Biochemist: The starting design is an antibody Fv against a bacterial DUF523 domain-containing protein.

The target sequence is: MSQRSRRVAVLAHCHLNVNTKVLGLAEYAGVRREVVLPLLEAGVGIVQLPCPEATYLGMRRWGMTREQYDVSAYRRHCERILEPTIDTLVALADDTCVIEVVLGVDGSPNCGVTRTCFGYAGGEIEALFAAGDSPRATDAPTAGVFMEVLRTLLADAGLDVVFRGVDEGVADA

The starting design is: VH: QVQLVQSGAEVKKPGASVKVSCKASGYDFTWYYIHWVRQAPGQGLEWMGYIVPDDGETKYNEKFKGKATMTSDTSASTAYMELSSLRSDDTAVYYCARNGKGINSFGYWGQGTTVTVSS VL: DIVMTQSPSTLSASVGDRVTITCKASQSVGKRLAWYQQKPGKAPKLLISDASSLQSGVPSRFSGSGSGTEFTLTISSLQPDDFATYFCQQYRQATRTFGQGTKLEIK

Predicted starting complex, target first:
């Protein structure tokens, strides 16, 4: 007698381990409780996505925008690191598991679903800091680069999975 | 009580366009894909593509790229499919269908919209 | 595209008969296969998902089996309401494809 729920949620890496965020941007200690606890209580299994930023640039990377990630070499990186994840999700779906949602991180240039950090046109980094106000992140009506790659890979595998973004923090107030 | 209610039958001349609507009710429109399926007279079912109402993403069967354009209006819980440059072989019944949450079969269907293209 | 081939194309049967409809895929679809019933002038109705999972409200006389490339839909004791056209559909790949249909007629 199997006790498996056959219910699966796919979470952006930071929901289960915020320590991969750009230094200074973490807003909780490790696991994002308001995202994860309801899943645990409902018996939903969790598939954690790899962190595309940490695996490409390491922990001492700059906070960057969608435009800076949106290059072919980086998109190939996203495809490569997602291979085991896609294989796992296909295997789960073949065993009648329901993949209910992908939970991204709105505001992230990679993991955003409805909002990404957008607006850097290139140039010297000092120009961003010289303005007096931080350059305003512009809401982009597109997903982050990593989420776009994931969506394409899921679609190619015939998996109709809804994406939802969770705001990074206080900006949603 | 999930419902998908489509717009009424259309008769068009070759070269015209038509926009079929699919109004959803009884569920949260943004949690599910809307697929479009056509059935020519006396023929089987053909998948045309889908729209994801939450973010507007679409995927088209290559056969219908350039012919069909799928959109949605989340405030009206309505999906649309526009067919352009109609020809007589576009005569068919067009269905919208909804997948299950994380389930990829079509559990709910609209009643169908008959589009007739005749000179 | 994965081609789905149903047999037979037309099936004549009497009330009470046991009928079987088969569906072959041109390549493996695992268990990602659905069966639909369609009556004239009506939208298709989902009967079975994931090859064998009976949908809520579908009579238990309907059953599905198979995996990979071969699948069957069985009606154990045919009722008057079951005379319709039946379609299989794969959802293994992005481009979904349907079988050509099997028309079940009263004998």
């Amino acid at each position: 007698m199997s006790q498996r729920s056959r219910r699966v949620a796919v979470l952006a890496h930071c929901h289960l381990n915020v320590n991969t965020k750009v230094l200074g941007l973490a807003e909780y200690a490790g696991v994002r409780r308001e995202v994860v606890l309801p899943l645990l209580e409902a018996g939903v299994g969790i598939v954690q996505l790899p962190c595309p930023e940490a695996t490409y640039l390491g922990m001492r990377r700059w906070g960057m925008t969608r435009e800076q990630y949106d290059v072919s070499a980086y998109r190939r990186h996203c495809e490569r690191i997602l291979e085991p994840t896609i294989d796992t999700l296909v295997a789960l779906a073949d065993d009648t598991c329901v993949i209910e949602v992908v939970l991204g991180v709105d505001g992230s240039p990679n993991c955003g679903v409805t909002r990404t950090c957008f607006g850097y046109a290139g140039g010297e980094i000092e120009a961003l800091f010289a303005a007096g106000d931080s350059p305003r992140a512009t809401d982009a009506p597109t997903a982050g680069v990593f989420m776009e790659v994931l969506r394409t890979l899921l679609a190619d595998a015939g998996l109709d999975v809804v994406f939802r973004g969770v705001d990074e923090g206080v900006a949603d107030a | 009580q999930v419902q998908l209610v489509q717009s009424g039958a259309e008769v068009k001349k070759p070269g015209a366009s038509v926009k079929v609507s699919c109004k959803a009710s009884g569920y949260d429109f943004t949690w599910y894909y809307i697929h479009w399926v056509r059935q020519a007279p006396g023929q089987g079912l053909e998948w045309m593509g889908y729209i994801v109402p939450d973010d507007g993403e679409t995927k088209y069967n290559e056969k219908f790229k350039g012919k069909a354009t799928m959109t949605s209006d989340t405030s009206a819980s309505t999906a649309y499919m526009e067919l352009s440059s109609l020809r007589s072989d576009d005569t068919a019944v067009y269905y919208c269908a909804r997948n299950g949450k994380g389930i990829n079969s079509f559990g709910y269907w609209g009643q169908g919209t008959t589009v007739t293209v005749s000179s | 595209d994965i081609v789905m081939t149903q047999s037979p194309s037309t099936l004549s049967a009497s009330v009470g008969d046991r009928v079987t409809i088969t569906c072959k895929a041109s390549q493996s679809v695992g268990k990602r296969l659905a069966w639909y019933q369609q009556k004239p002038g009506k939208a298709p109705k989902l009967l079975i998902s994931d090859a064998s999972s009976l949908q809520s409200g579908v009579p238990s006389r309907f059953s599905g089996s198979g995996s990979g490339t071969e699948f069957t839909l069985t009606i154990s004791s045919l009722q008057p309401d079951d005379f319709a056209t039946y379609f299989c559909q794969q959802y293994r790949q992005a481009t979904r494809t349907f079988g050509q249909g099997t028309k079940l007629e009263i004998k």

How does the Fv sit?

Structural biologist: All the structures and outcomes here are computed from models of the interface, not measured. I number each chain sequentially and mark antibody residues HC or LC, for heavy or light chain; unmarked residues are the target's.

The Fv straddles the loop around Asp160, which hydrogen-bonds to HC His35 and pairs with LC Arg96. HC Trp31 and HC Tyr33 cover neighbouring valines. Salt bridges ring this centre: HC Asp54 with Arg164, HC Asp55 with Arg151, HC Lys59 with Asp156, and both LC Arg32 and LC Arg92 with Asp94.

Biochemist: The first round is HC N104Y. The asparagine rests against Leu159 and hydrogen-bonds to the Asp160 backbone. What does the edit do to the strength of the complex?

Structural biologist: Nothing notable is predicted, so the starting design remains the parent sequence, the one each edit builds on. Tyrosine lies against Leu159 and Asp160 without the hydrogen bond. HC Lys101 and LC Ala94 gain contacts while LC Asp50 leaves Thr96, and the gains and losses may cancel.

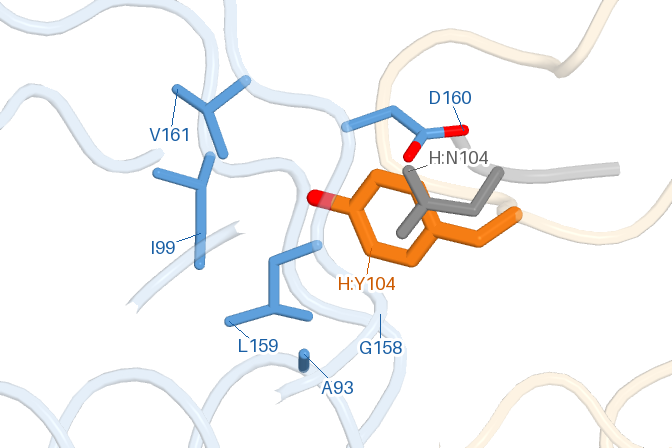
HC N104Y near Leu159 and Asp160, with the old side chain gray, the new one orange and target residues blue. In every panel, a dashed line is a polar contact in that particular model; only those that persist from model to model count as bonds in the text.

Biochemist: HC D55G removes the partner of Arg151. I need a binder at least as good as the parent sequence. Does this clear that bar?

Structural biologist: No, it is predicted to fall far short, with no reliable placement on the target. Losing the salt bridge may contribute, but glycine could also loosen this CDR-H2 turn.

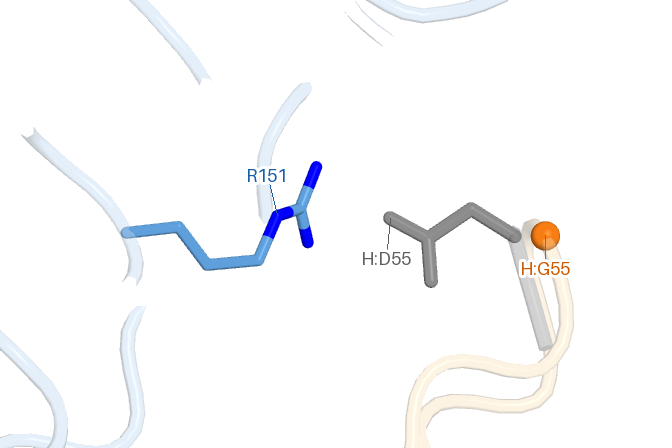
HC D55G beside Arg151, laid onto the parent's pose.

Biochemist: Next come HC G102V and LC D50S. The glycine grazes Val98, Ile99 and Asp160, and the aspartate leans on Thr96. Which binds more tightly, variant or parent sequence?

Structural biologist: The parent sequence, by a wide predicted margin. The variant has no dependable pose. A branched side chain may crowd the glycine's space, though either edit could be responsible.

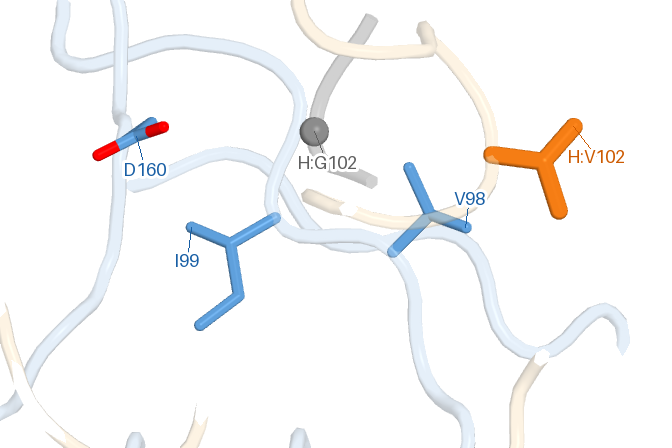
HC G102V near Val98, Ile99 and Asp160, laid onto the parent's pose.

Biochemist: LC Q93S shortens a glutamine that only brushes Asp156, Ala157 and Gly158. What happens to binding?

Structural biologist: The prediction hardly moves, and the edit isn't kept. Serine just skims Gly158, so neither side chain seems to contribute much.

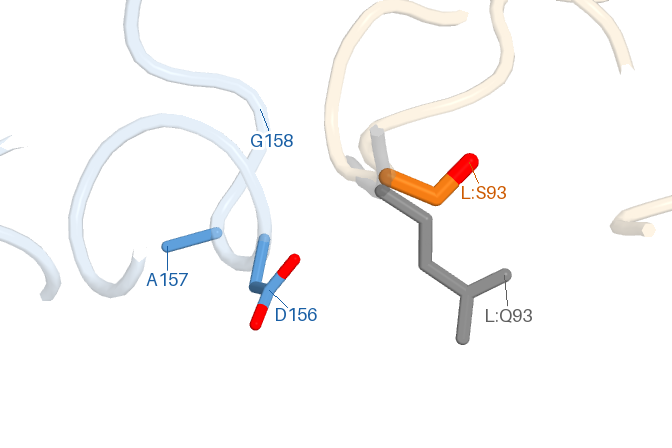
LC Q93S beside Asp156, Ala157 and Gly158.

Biochemist: Now take HC Y33L with HC D54T. The tyrosine covers Asp160, Val161 and Val162 and hydrogen-bonds to the Val161 backbone; the aspartate pairs with Arg164. Does this variant at least match the parent sequence?

Structural biologist: No, it is predicted to be far worse and cannot be placed with confidence. Leucine lacks the ring's broad face and threonine lacks the charge, but I can't separate those costs.

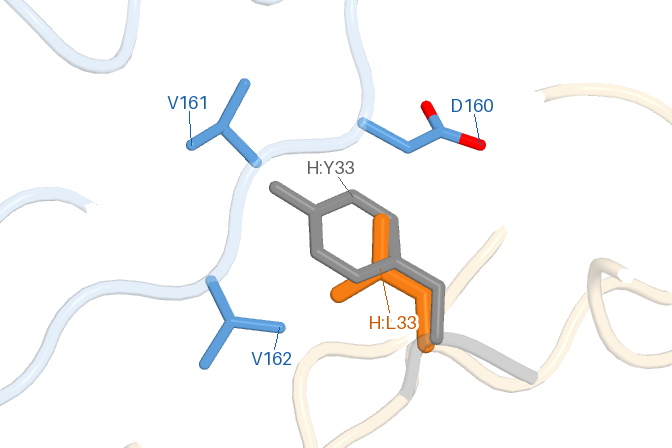
HC Y33L near Asp160, Val161 and Val162, overlaid on the parent's pose.

Biochemist: HC G102Y replaces the glycine near Val98, and LC R32K replaces the arginine linking Asp94 and the Ala157 backbone. With both edits, which design holds more tightly?

Structural biologist: The parent sequence is expected to, by far. The variant's position is uncertain. Tyrosine may be too bulky, and lysine keeps the charge without arginine's spread of hydrogen-bond donors. Either could matter.

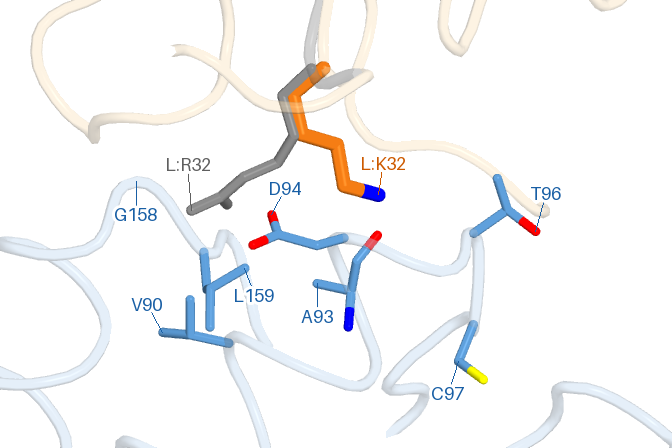
LC R32K near Ala93, Asp94 and Gly158, overlaid on the parent's pose.

Biochemist: LC R32I alone changes that same link to Asp94 and Ala157. What does it do to the complex?

Structural biologist: It weakens it greatly in the prediction, leaving no trustworthy pose. Isoleucine's side chain can form neither a salt bridge nor a hydrogen bond, which suggests that this arginine's polar contacts anchor the light chain.

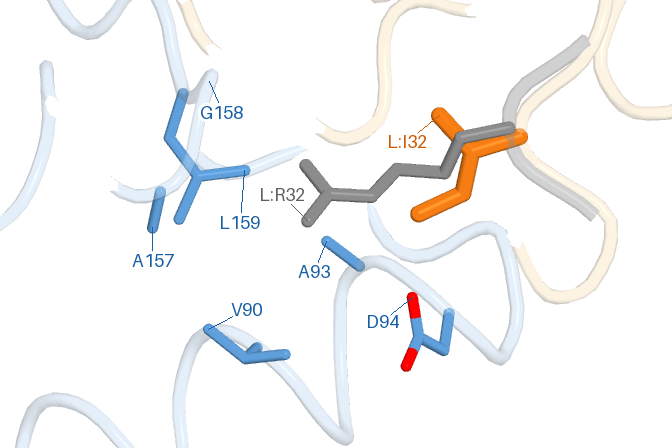
LC R32I near Asp94, Ala157 and Gly158, laid onto the parent's pose.

Biochemist: HC G102E, by itself, replaces the glycine skirting Val98, Ile99 and Asp160. Does it meet the bar?

Structural biologist: No, it is predicted to miss badly, without a settled binding mode. Asp160 might repel glutamate. The valine and tyrosine variants also fare poorly, albeit with second edits, so limited room or a need for glycine's backbone freedom fits more broadly.

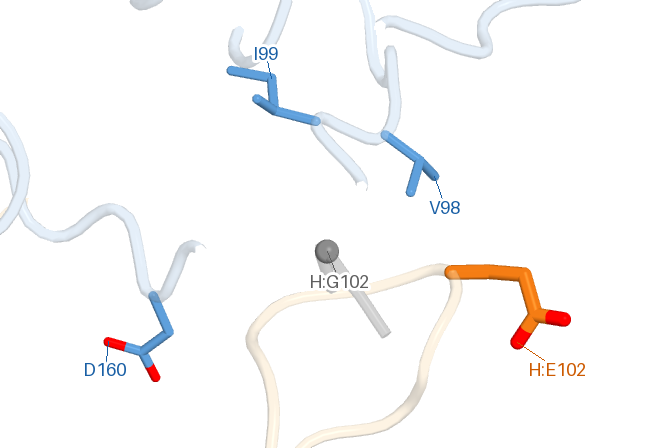
HC G102E near Val98, Ile99 and Asp160, laid onto the parent's pose.

Biochemist: HC Y33F removes the hydroxyl that bonds to the Val161 backbone. Which is the tighter binder now?

Structural biologist: The variant is predicted to be, and it becomes the parent sequence. The ring still covers Asp160, Val161 and Val162. HC Lys101 now meets Glu100, and HC Asn104 bonds to the Gly158 backbone. The ring is probably what counts, and shedding the hydroxyl may let it settle more comfortably.

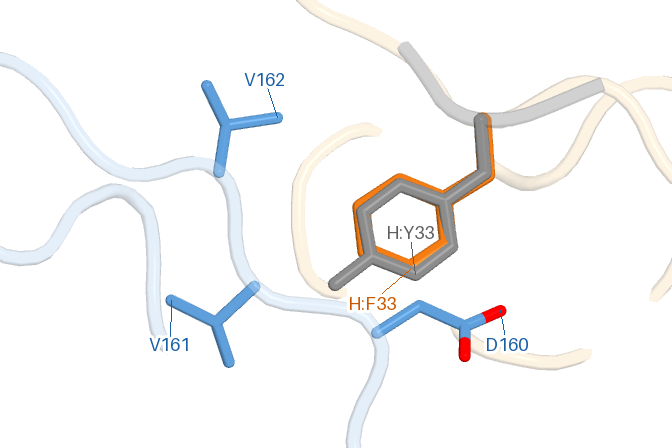
HC Y33F against Asp160, Val161 and Val162.

Biochemist: This round combines HC D55N, at the aspartate paired with Arg151, and LC G30R, at a glycine with no consistent target contact. How does the complex respond?

Structural biologist: It is predicted to strengthen, and both edits carry forward. LC Arg30 lies against Asp94 and forms a salt bridge, while LC Arg92 also packs there and LC Arg32 meets Ala93. HC Asn55 scarcely reaches Arg151, but HC Glu57 takes over that salt bridge. So a charge at HC position 55 seems dispensable here, although neither edit can take sole credit.

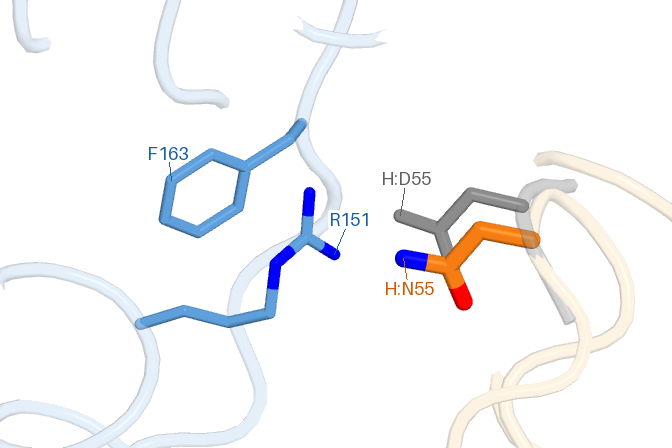
HC D55N beside Arg151 and Phe163.

Biochemist: Consider HC N104W with LC R30K. The asparagine bonds to the backbones of Gly158 and Asp160, and the arginine pairs with Asp94. Is this at least as good as the parent sequence?

Structural biologist: No, the prediction is far poorer, with no convincing pose. Tryptophan may be oversized, or lysine may engage Asp94 less well; the pair doesn't tell us which.

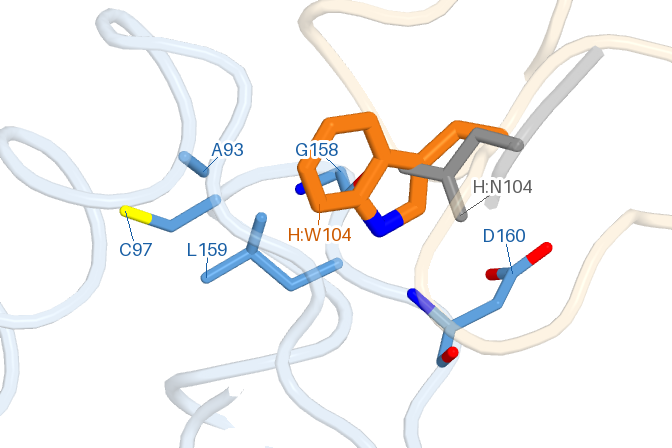
HC N104W near Gly158, Leu159 and Asp160.

Biochemist: HC N104Y returns on the current parent sequence, replacing those bonds to Gly158 and Asp160. Which of the two binds more tightly?

Structural biologist: The variant, as modelled, so the edit is kept. Tyrosine nestles against Val98, Leu159 and Asp160 and hydrogen-bonds to the Ile99 backbone. HC Asn99 gains a bond to Asp160 and LC Arg96 packs against Gly158, while HC Ile103 leaves Val98 and LC Arg32 leaves Ala93. The Ile99 bond is absent in the first round, so the intervening edits may let the ring seat differently.

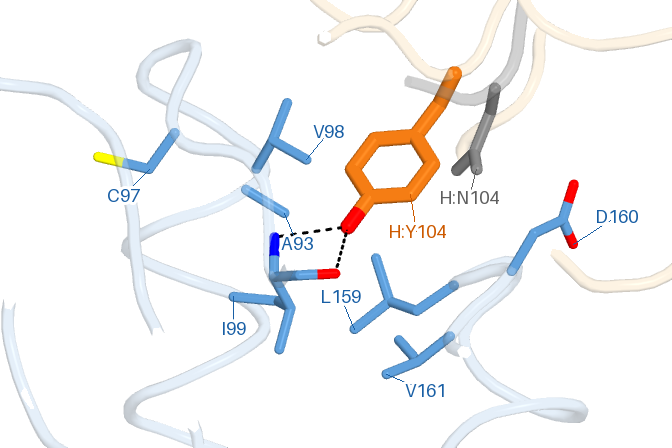
HC N104Y among Val98, Ile99, Leu159 and Asp160.

Biochemist: LC A94N changes an alanine whose backbone hydrogen-bonds to that of Asp156. What is the effect on binding?

Structural biologist: A large predicted weakening, with no reliable arrangement of the complex. Asparagine could make the same backbone bond, so the contacts don't explain it. Perhaps such a close approach needs a small side chain.

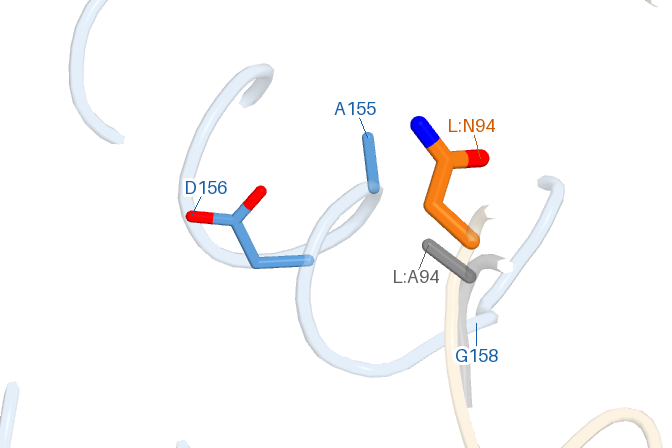
LC A94N beside Ala155, Asp156 and Gly158.

Biochemist: HC Y104F takes the hydroxyl off the ring that touches Val98 and bonds to Ile99. Does it hold level with the parent sequence?

Structural biologist: No, it is predicted to fall well short, so tyrosine stays. Phenylalanine contacts Leu159, Asp160 and Val161, but loses Val98 and the Ile99 bond, and HC Asn99 releases Asp160. In this background the hydroxyl probably fixes the ring in place, whereas HC position 33 does better without one.

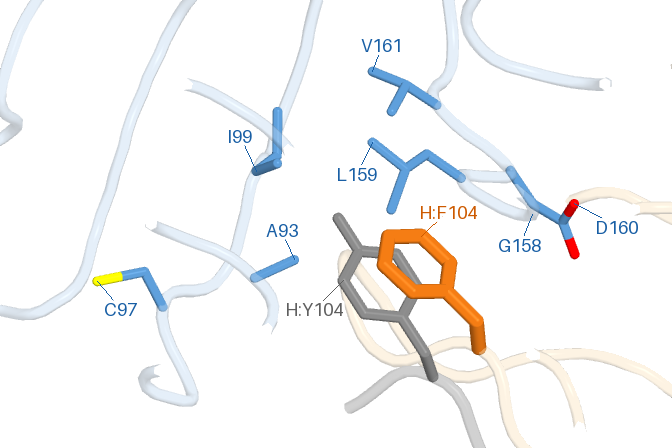
HC Y104F near Ile99, Leu159, Asp160 and Val161.

Biochemist: HC W31H replaces the tryptophan spread over Val101, Val162 and Arg164. Which grips better, variant or parent sequence?

Structural biologist: The parent sequence has the stronger predicted binding. Histidine hydrogen-bonds to Arg164 but gives up the packing, and that bond apparently doesn't repay the lost nonpolar surface.

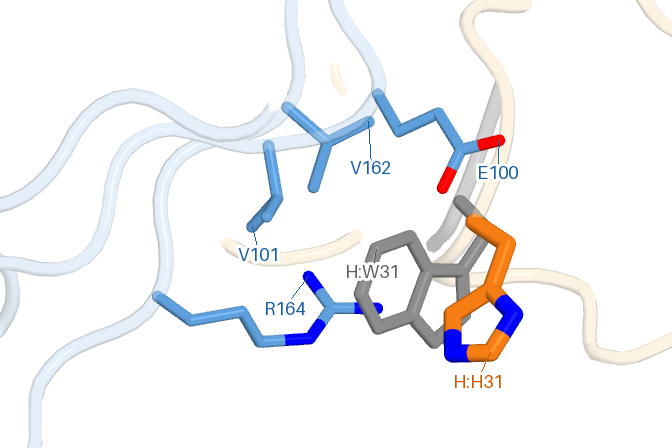
HC W31H beside Val101, Val162 and Arg164.

Biochemist: HC H35S changes the histidine bonded to Asp160. Does this variant clear the bar?

Structural biologist: No, it is predicted to be much worse, and its placement is unresolved. Serine is probably too short to reach Asp160, depriving that central charge of a partner.

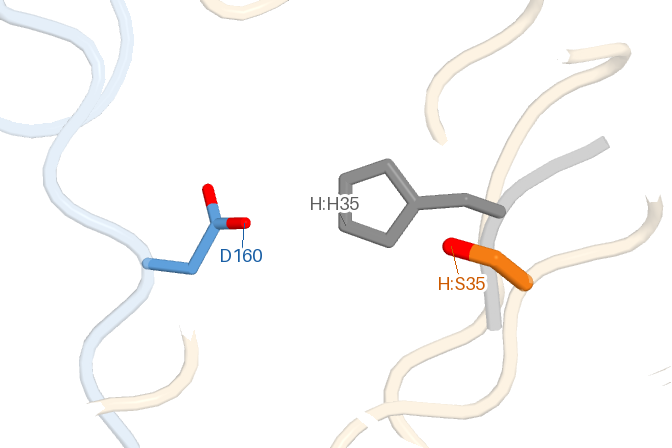
HC H35S near Asp160.

Biochemist: Which design is best overall?

Structural biologist: The one carrying HC Y33F, HC D55N, HC N104Y and LC G30R. It is predicted to be far better than the start, with a confidently modelled interface.

Its sequence is: VH: QVQLVQSGAEVKKPGASVKVSCKASGYDFTWYFIHWVRQAPGQGLEWMGYIVPDNGETKYNEKFKGKATMTSDTSASTAYMELSSLRSDDTAVYYCARNGKGIYSFGYWGQGTTVTVSS VL: DIVMTQSPSTLSASVGDRVTITCKASQSVRKRLAWYQQKPGKAPKLLISDASSLQSGVPSRFSGSGSGTEFTLTISSLQPDDFATYFCQQYRQATRTFGQGTKLEIK

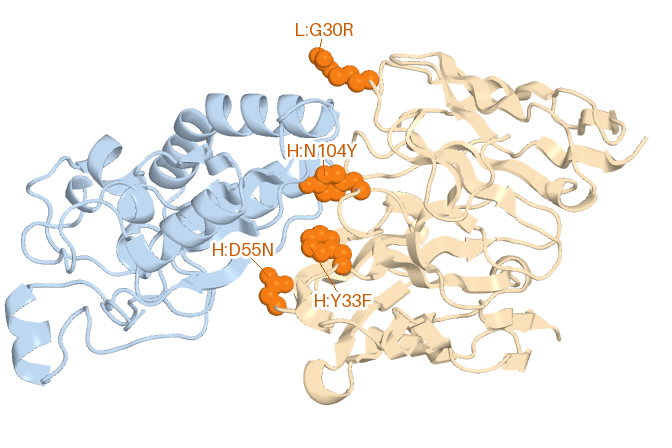
The whole final complex, with the target pale blue, the binder pale orange and side chains that differ from the start as orange spheres.

Biochemist: What does this target want from a binder?

Structural biologist: The predictions favor polar partners for Asp160, supplied by HC His35, HC Asn99 and LC Arg96, with aromatic rings alongside. HC Trp31 offers a broad face to Val101 and Val162, HC Phe33 a plain ring to Val161 and Val162, and HC Tyr104 a hydroxyl to the Ile99 backbone.

At the rim they favor complementary charges: HC Asp54 for Arg164, HC Glu57 for Arg151, HC Lys59 for Asp156 and LC Arg30 for Asp94. LC Arg32 ends up donating hydrogen bonds to the backbones of Ala157 and Gly158.

They argue against enlarging HC Gly102 or LC Ala94, shrinking HC Trp31 or HC His35, putting glycine at HC position 55, making LC Arg32 nonpolar, or stripping the hydroxyl from HC Tyr104.